Nanobody replacements at the interface with MoaB

The target was the molybdenum cofactor biosynthesis protein MoaB from the TACK group.

Target sequence: MPHETPNVEPVFAVLVTSDSRFEALLEGARYEDESGKLAREALGEAGFRVLGPVLLPNDELTIMGVASYIAERGLANSILIVGGTGASPRDVSSDAVEEMCDRLLPGFGEAFRALTREEDVAKSVLTRATAGTLGDAVIFAVPGNPSAVELAVKRIIAPVIRHLLGELNR

Starting nanobody, numbered sequentially along the chain: QVQLVESGGGLVQVGGSLRLSCVVSGSVSILIIMGWYRQAPGKRREMVADILIVGLIDYAGSVKGRFTISRDNAKKTSYLQMNNVKPEDTGVYYCRLFNRKEYWGQGTQVTVSS

A model of the two together, with the target as the first chain:
């Protein structure tokens, strides 16, 4: 039975934040990106088109600029930022989402922390995972570890993204 | 100070090929998005191609399949390979860099003649 919301096909862009891996990229050195690869695979398995991963430094203005570019150009309508959601001053992805978005979706962070708490209370307390909307696009920021990426994508994002995008296009 | 210097413009016959280069110099260490834009006389500047550092590429529909953007991060250079050019490709081609803010080159003229 079809949903009552408009049918909007999700197109994801994956952004990965890491200063050390970004520096390696600039120097032409090899780096490994397990979380970005997992994010692409999990989203692909759910049937979504996926661009990236795009590797970025932990710099709020850079993250906002790239995410805004992607959303405004219509390259993707769903942006998953992997990393930068912890409590460190260097963790700026959640701050970028909160600053750039028209509206925040506090239910995403609440659901993510609730599910994380079932497995690890400390991780649930320490994460600032968040989501928001920018025009017709949805932007998520999640922790950079593989288990967090898998949880966010499979348990939260994939089940809700089509409905959410439909709501933004009404 | 950041400088973007385009080269490779000139006269090219319809159906021919041309390769533009843009070298970035100055006090910038991060080249996040490099791109090429163009402006025909009397028209607004329009995007031709953008390439992100990891190779995510976006093309204008009018050039897709004919133009190829690439970058060499070690040389801080972007390239625009223009194949099968058409009269409507005539214009001034500008190099663009986004790194926390936007930078533009001076432009290089491309003229397509029959």
């Amino acid at each position: 039975m079809p949903h009552e919301t408009p049918n909007v096909e999700p197109v994801f862009a994956v952004l990965v934040t890491s200063d050390s891996r970004f520096e390696a990229l600039l120097e032409g050195a090899r780096y490994e990106d397990e979380s970005g690869k997992l994010a692409r695979e999990a989203l692909g398995e759910a049937g979504f088109r996926v661009l990236g991963p795009v590797l970025l430094p932990n710099d709020e203005l850079t993250i906002m600029g790239v995410a805004s570019y992607i959303a405004e150009r219509g390259l993707a309508n769903s942006i998953l930022i992997v990393g930068g959601t912890g409590a460190s001053p260097r963790d700026v992805s959640s701050d970028a989402v909160e600053e750039m978005c028209d509206r925040l979706l506090p239910g995403f962070g609440e659901a993510f922390r609730a599910l994380t708490r079932e497995e690890d209370v400390a991780k649930s307390v320490l994460t600032r995972a968040t989501a928001g909307t920018l025009g017709d696009a949805v932007i998520f920021a999640v922790p950079g570890n593989p288990s967090a990426v898998e949880l966010a994508v499979k348990r939260i994002i994939a089940p809700v993204i089509r409905h959410l995008l439909g709501e933004l296009n009404r | 100070q950041v400088q973007l210097v385009e080269s490779g413009g000139g006269l090219v016959q319809v159906g021919g090929s041309l390769r533009l280069s843009c070298v970035v110099s100055g006090s910038v260490s991060i080249l996040i998005i490099m791109g090429w834009y163009r402006q025909a006389p009397g028209k607004r500047r329009e995007m031709v191609a953008d390439i992100l550092i990891v190779g995510l590429i976006d093309y204008a529909g009018s050039v897709k399949g004919r133009f190829t953007i690439s970058r060499d991060n070690a040389k801080k250079t972007s390239y625009l390979q223009m194949n099968n050019v058409k009269p409507e490709d005539t214009g001034v081609y500008y190099c663009r860099l986004f790194n926390r803010k936007e930078y533009w080159g001076q432009g290089t003229q491309v003229t397509v003649s029959s």

All structures and shifts in binding described here came from computation, not from measurement.

The first step changed binder isoleucine 30 to leucine in CDR1 and phenylalanine 98 to leucine in CDR3. Ile30 had rested against target Phe22, and Phe98 against target Gly65. According to the prediction, the variant bound no differently from the starting design, which remained the parent sequence. Leu30 kept target Phe22 and added Pro57, while Leu98 made no lasting contact, so a gain and a loss may have cancelled.

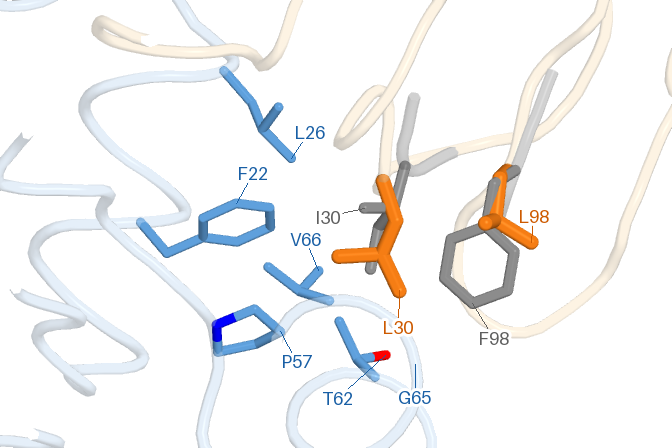
Isoleucine 30 to leucine and phenylalanine 98 to leucine, with old side chains gray, new ones orange and target residues, including Phe22, Pro57 and Gly65, blue. Each close-up shows one of several predicted models, with close polar atoms joined by dashes; the description keeps to bonds found in a majority of the models.

Next came glycine 55 to glutamate in CDR2, where the glycine had no regular contact with the target. Predicted affinity improved, and the variant became the parent sequence. Glu55 made no regular contact either, though binder Leu52 moved from target Val54 to Ile70. The contacts did not explain the gain; replacing a flexible glycine may have steadied the loop.

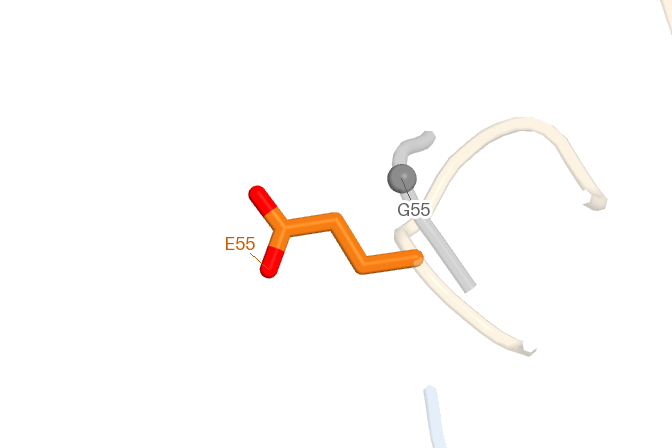
Glycine 55 to glutamate, with no target residue near enough to be drawn.

The following step combined isoleucine 33 to lysine in CDR1 with leucine 56 to proline in CDR2. Ile33 had lain against target Tyr69, and Leu56 against target Leu51 and Ile70. With both made, the modelled grip was far looser than that of the parent sequence. The binder could not be placed reliably. Either a charge in a nonpolar contact or a proline constraining the backbone could have been responsible.

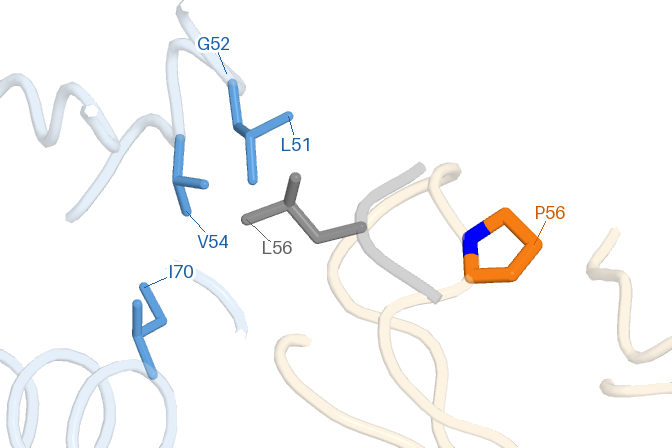
Leucine 56 to proline, laid onto the earlier pose, near target Leu51, Val54 and Ile70.

Arginine 100 to lysine altered a CDR3 residue that lay against target Asp59 and formed a salt bridge with it. In silico, the replacement lowered affinity. Lys100 kept the salt bridge, but its packing moved to target Leu61. Arginine's broad, flat tip may have fitted Asp59 better in this parent sequence.

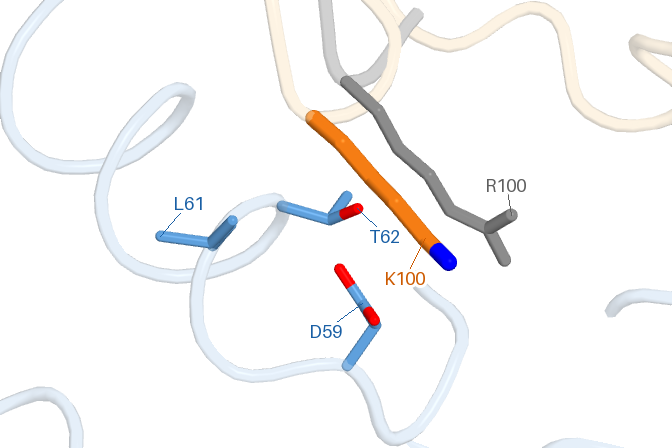
Arginine 100 to lysine beside target Asp59, Leu61 and Thr62.

Leucine 56 to valine shortened the side chain that met target Leu51 and Ile70. The prediction had this variant binding far worse than the parent sequence. Val56 held no lasting contact, the binder shifted, and its Leu52 lost target Tyr69 and Ile70. Valine was probably too short to anchor the loop on this hydrophobic patch.

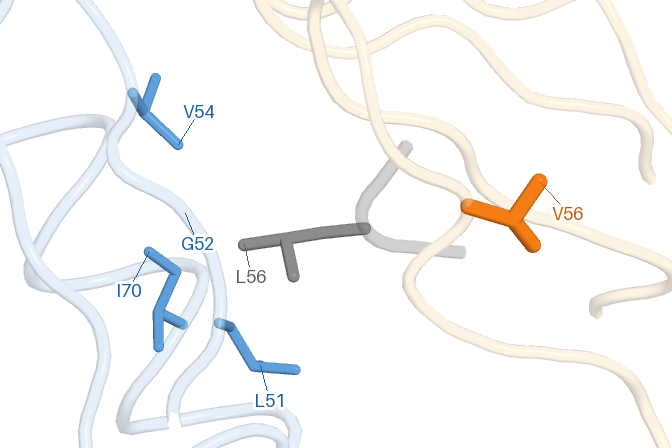
Leucine 56 to valine near target Leu51, Val54 and Ile70.

Isoleucine 30 to alanine was then paired with isoleucine 53 to methionine in CDR2. Ile30 had touched target Phe22, and Ile53 target Leu25. Computed affinity rose, and both replacements entered the parent sequence. Ala30 met target Phe22 and Leu26, and Met53 met target Phe22 and Val54. Binder Glu55, Phe98 and Arg100 also gained target Val54, Thr62 and Leu61, respectively. A smaller residue and a more flexible one may have let the loops settle closer, although neither was tested alone.

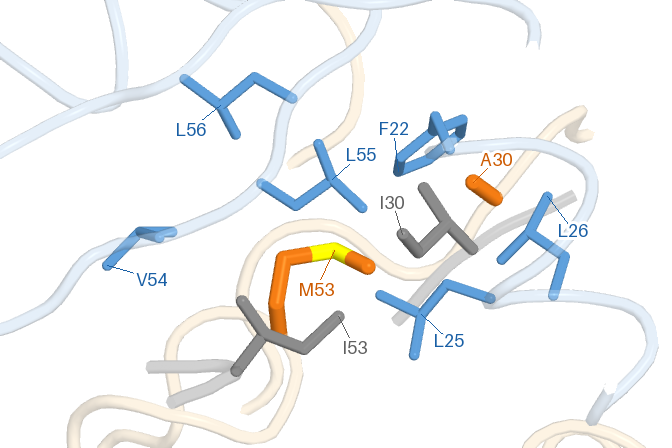
Isoleucine 30 to alanine and isoleucine 53 to methionine among target Phe22, Leu25, Leu26 and Val54.

Isoleucine 33 to serine put a small polar group where the binder leaned on target Tyr69. Once it was made, the binder was expected to hold the target far more loosely. Ser33 still touched that tyrosine and hydrogen-bonded to it, but the binder moved, and its Ala30 and Ile32 both left target Phe22. The hydrogen bond apparently could not substitute for isoleucine's nonpolar bulk.

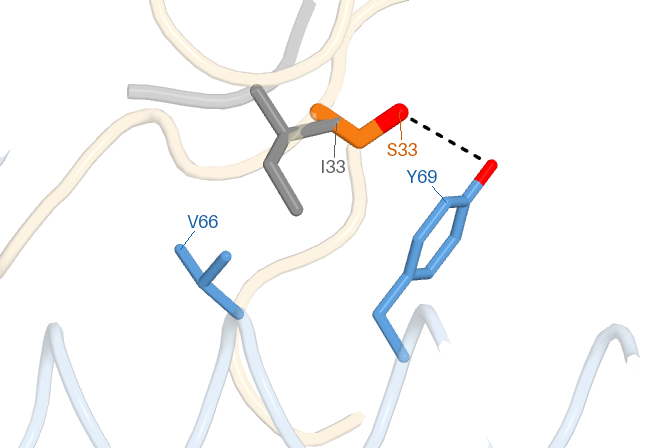
Isoleucine 33 to serine beside target Val66 and Tyr69.

Another step joined valine 54 to threonine in CDR2 with phenylalanine 98 to serine. Binder Val54 had no persistent contact, whereas Phe98 covered target Thr62 and Gly65. In the calculation, the pair lowered affinity sharply. Neither new residue engaged the target, and binder Asp58 lost its hydrogen bond to target Tyr69. Losing the ring over the helix was a plausible cause, but leucine had also lost contact there without a net penalty, and the threonine may have contributed.

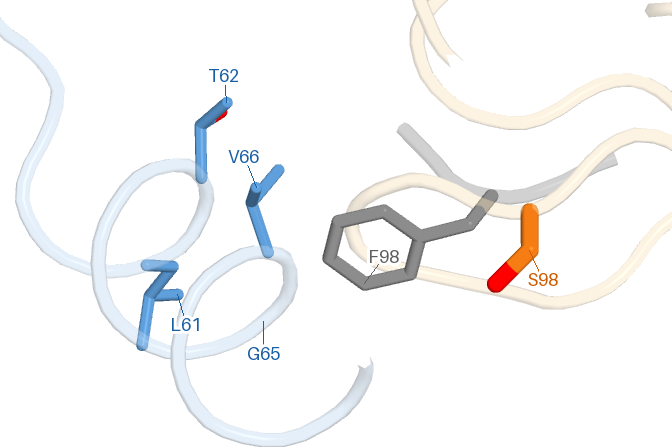
Phenylalanine 98 to serine near target Thr62 and Gly65.

Aspartate 50 to tyrosine and glutamate 55 to isoleucine were made together in CDR2. Asp50 had touched and hydrogen-bonded to target Tyr69, and Glu55 had touched target Val54. According to the prediction, the variant bound much worse than the parent sequence. No dependable arrangement of the complex emerged. The new ring may have crowded target Tyr69, but its effect could not be separated from the loss of Glu55.

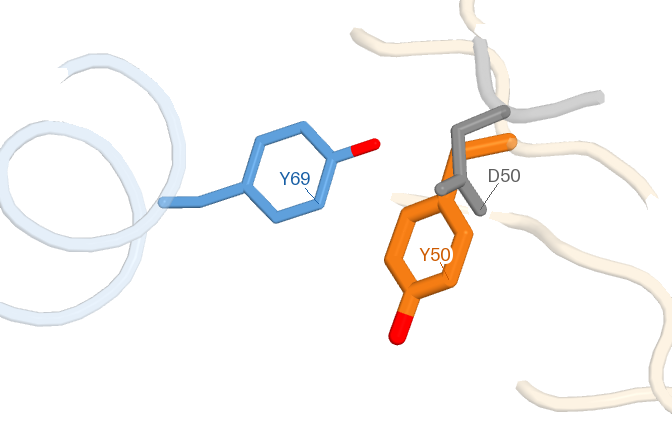
Aspartate 50 to tyrosine beside target Tyr69.

Isoleucine 32 to arginine changed a CDR1 residue in contact with target Phe22 and Thr62. Predicted affinity declined steeply. The model found no trustworthy position for the binder, probably because a long, charged side chain did not suit this largely nonpolar site.

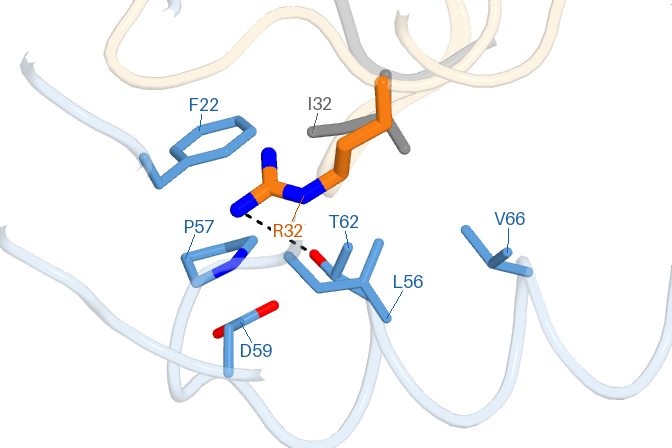
Isoleucine 32 to arginine near target Phe22, Thr62 and Val66.

Arginine 100 to aspartate reversed the charge of a residue that paired with target Asp59 and touched target Leu61. With this replacement, the modelled grip was much weaker. Asp100 sat close to target Asp59, so repulsion likely took the place of the salt bridge. Binder Asp58 also lost its hydrogen bond to target Tyr69.

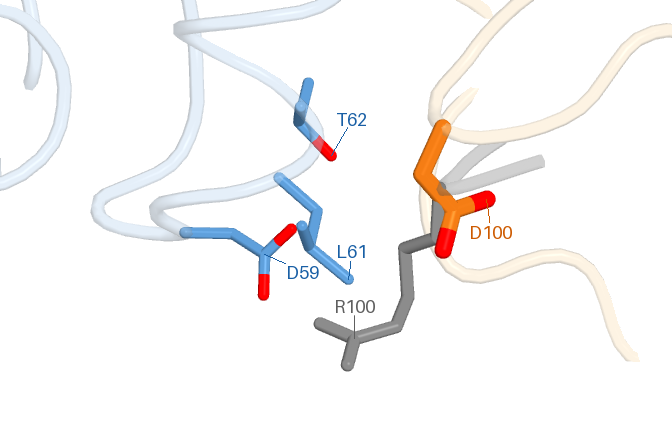
Arginine 100 to aspartate near target Asp59 and Leu61.

Leucine 56 to threonine involved a side chain that by then contacted target Leu51, Val54 and Ile70. In silico, it reduced affinity greatly. The binder's placement became uncertain. Threonine was as short as valine and also polar, which probably left the hydrophobic patch poorly covered.

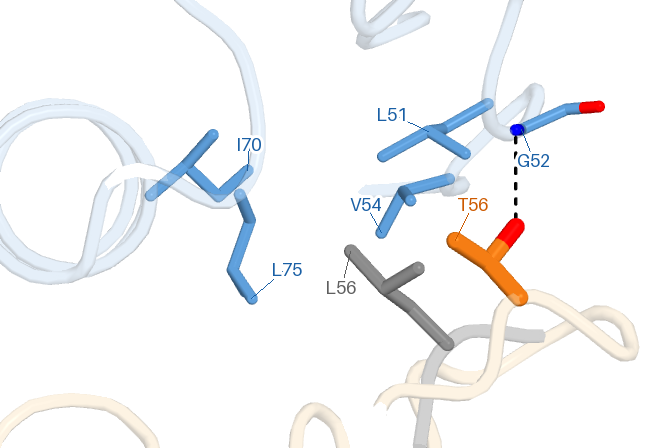
Leucine 56 to threonine near target Leu51, Val54 and Ile70.

Isoleucine 33 to leucine was combined with arginine 100 to glutamate. Ile33 had met target Tyr69, and Arg100 target Asp59 and Leu61. The variant was predicted to bind worse than the parent sequence. Leu33 preserved the tyrosine contact, while Glu100 only grazed target Asp59, Leu61 and Thr62. The missing salt bridge was the likelier cause. Glutamate's extra length may have let it avoid the close repulsion seen with aspartate.

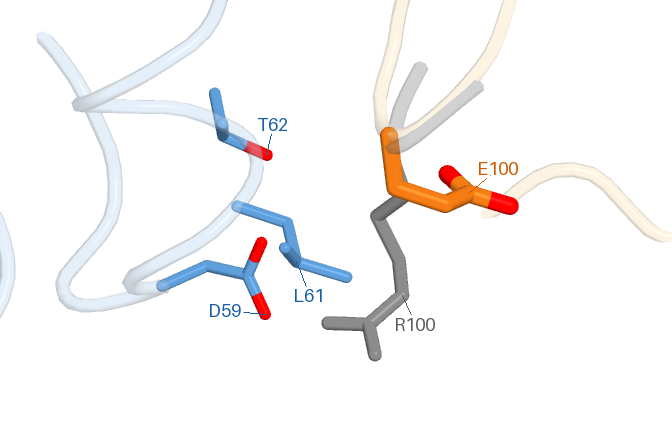
Arginine 100 to glutamate near target Asp59, Leu61 and Thr62.

Isoleucine 32 to valine came with aspartate 58 to asparagine in CDR2. Ile32 had touched target Phe22 and Thr62. Asp58 had a salt bridge to target Arg73, a hydrogen bond to Tyr69 and a contact with Leu75. Computed affinity fell a long way. The binder shifted, Val32 just brushed target Thr62 and Val66, and Asn58 merely lay against target Arg73, which paired with binder Asp50 instead. Both the lost bulk and the lost charge could have mattered.

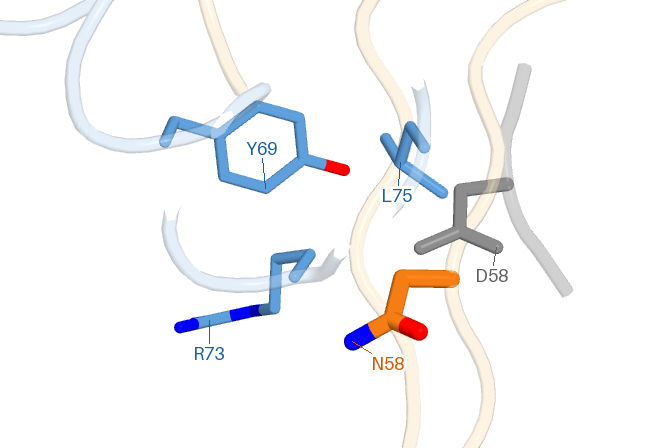
Aspartate 58 to asparagine near target Tyr69, Arg73 and Leu75.

Isoleucine 33 to tyrosine enlarged the side chain facing target Tyr69. Once it was made, the expected hold on the target was far looser. No reliable complex was obtained. Together with the serine result, this suggested a space suited to a medium-sized aliphatic residue.

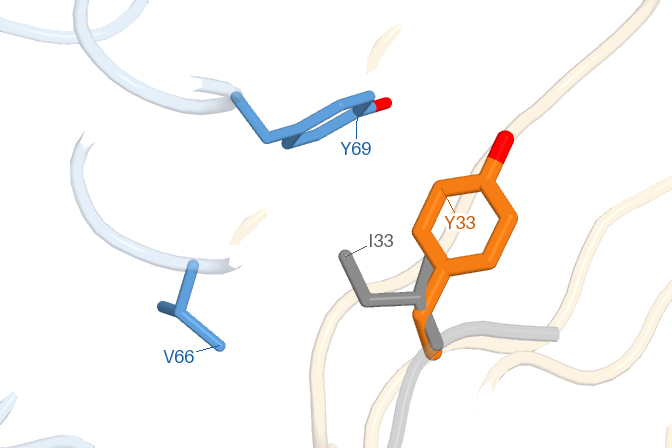
Isoleucine 33 to tyrosine beside target Val66 and Tyr69.

Aspartate 50 to glutamate lengthened the acid that touched and hydrogen-bonded to target Tyr69. In silico, affinity was essentially unaltered, and the parent sequence was retained. Glu50 kept both interactions and added a salt bridge to target Arg73, but binder Leu52 and Asp58 lost their links to target Tyr69. These changes may have offset one another.

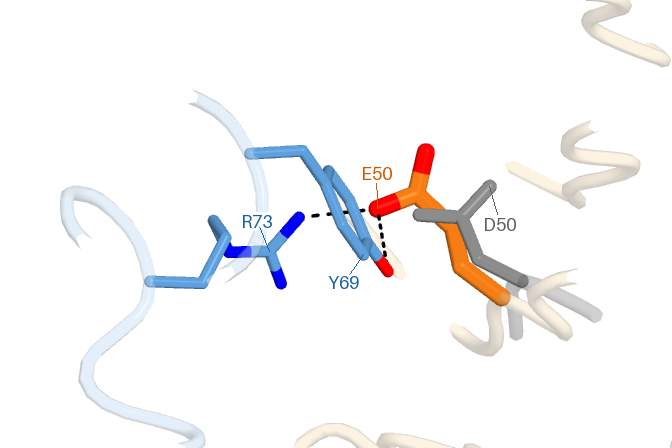
Aspartate 50 to glutamate near target Tyr69 and Arg73.

Leucine 52 to isoleucine moved the branch point of a CDR2 side chain resting on target Tyr69 and Ile70. According to the prediction, the variant bound better, and it became the parent sequence. Ile52 contacted target Val66 and Tyr69, and binder framework residue Met47 reached target Arg73. Branching nearer the backbone probably fitted this face of the helix more snugly.

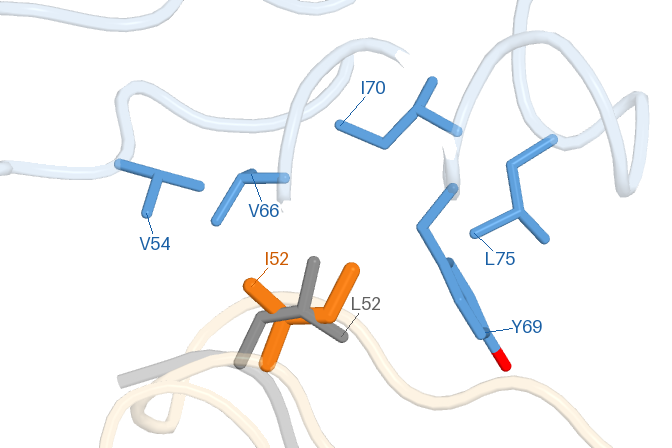
Leucine 52 to isoleucine near target Val66, Tyr69 and Ile70.

Leucine 56 to isoleucine was paired with arginine 100 to lysine. Leu56 had met target Leu51, Val54 and Ile70, and Arg100 target Asp59 and Leu61. Predicted affinity held steady, and the parent sequence stayed. Ile56 kept target Leu51 and Val54, Lys100 kept arginine's contacts and salt bridge, and binder Met47 lost target Arg73. Isoleucine apparently had the reach that valine and threonine lacked. Lysine's fuller contacts here may explain why the earlier penalty was not seen, though the pairing left that uncertain.

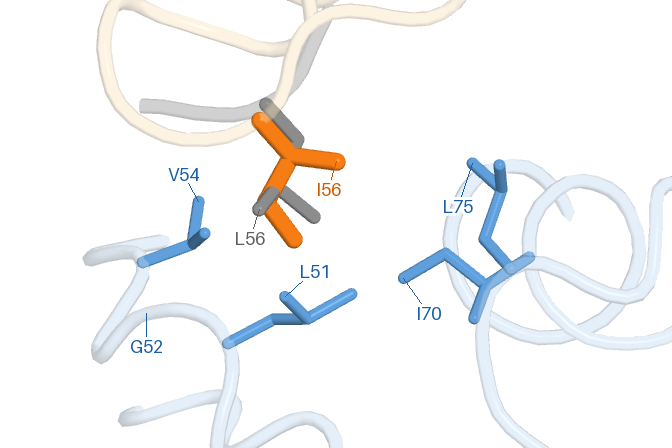
Leucine 56 to isoleucine near target Leu51, Val54 and Ile70.

The best design carried isoleucine 30 to alanine, leucine 52 to isoleucine, isoleucine 53 to methionine and glycine 55 to glutamate. It was predicted to bind far better than the starting nanobody, with a confidently modelled interface.

Final sequence: QVQLVESGGGLVQVGGSLRLSCVVSGSVSALIIMGWYRQAPGKRREMVADIIMVELIDYAGSVKGRFTISRDNAKKTSYLQMNNVKPEDTGVYYCRLFNRKEYWGQGTQVTVSS

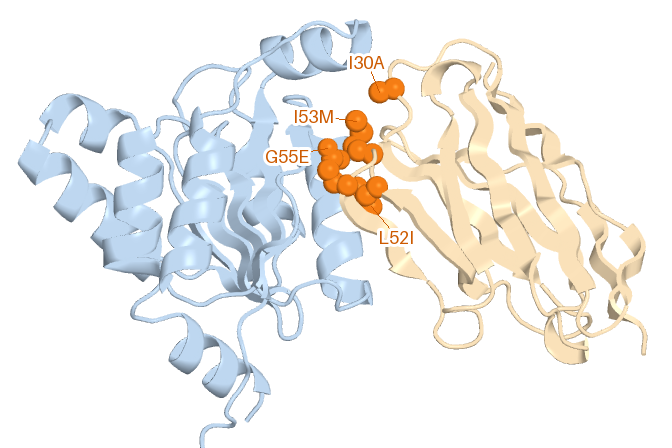
The final complex, with the target pale blue, the binder pale orange and side chains that differ from the start as orange spheres.

Overall, the predictions favored a nonpolar core of closely matched side chains. On the binder, this meant Ile32 against target Phe22 and Thr62, Ile33 and Ile52 against target Tyr69, and leucine or perhaps isoleucine at 56 against target Leu51 and Val54. Binder Ala30 and Met53 were favored as a pair around target Phe22, and Phe98 covered target Thr62 and Gly65. Glutamate was preferred to glycine at binder position 55, for unclear reasons.

Around this core, the predictions favored an acid at binder position 50 for target Tyr69, aspartate at 58 for target Arg73, and a positive residue at 100, most dependably arginine, for target Asp59. They disfavored short side chains at binder position 56, small polar or aromatic ones at 33, a positive charge at 32 and an acid at 100.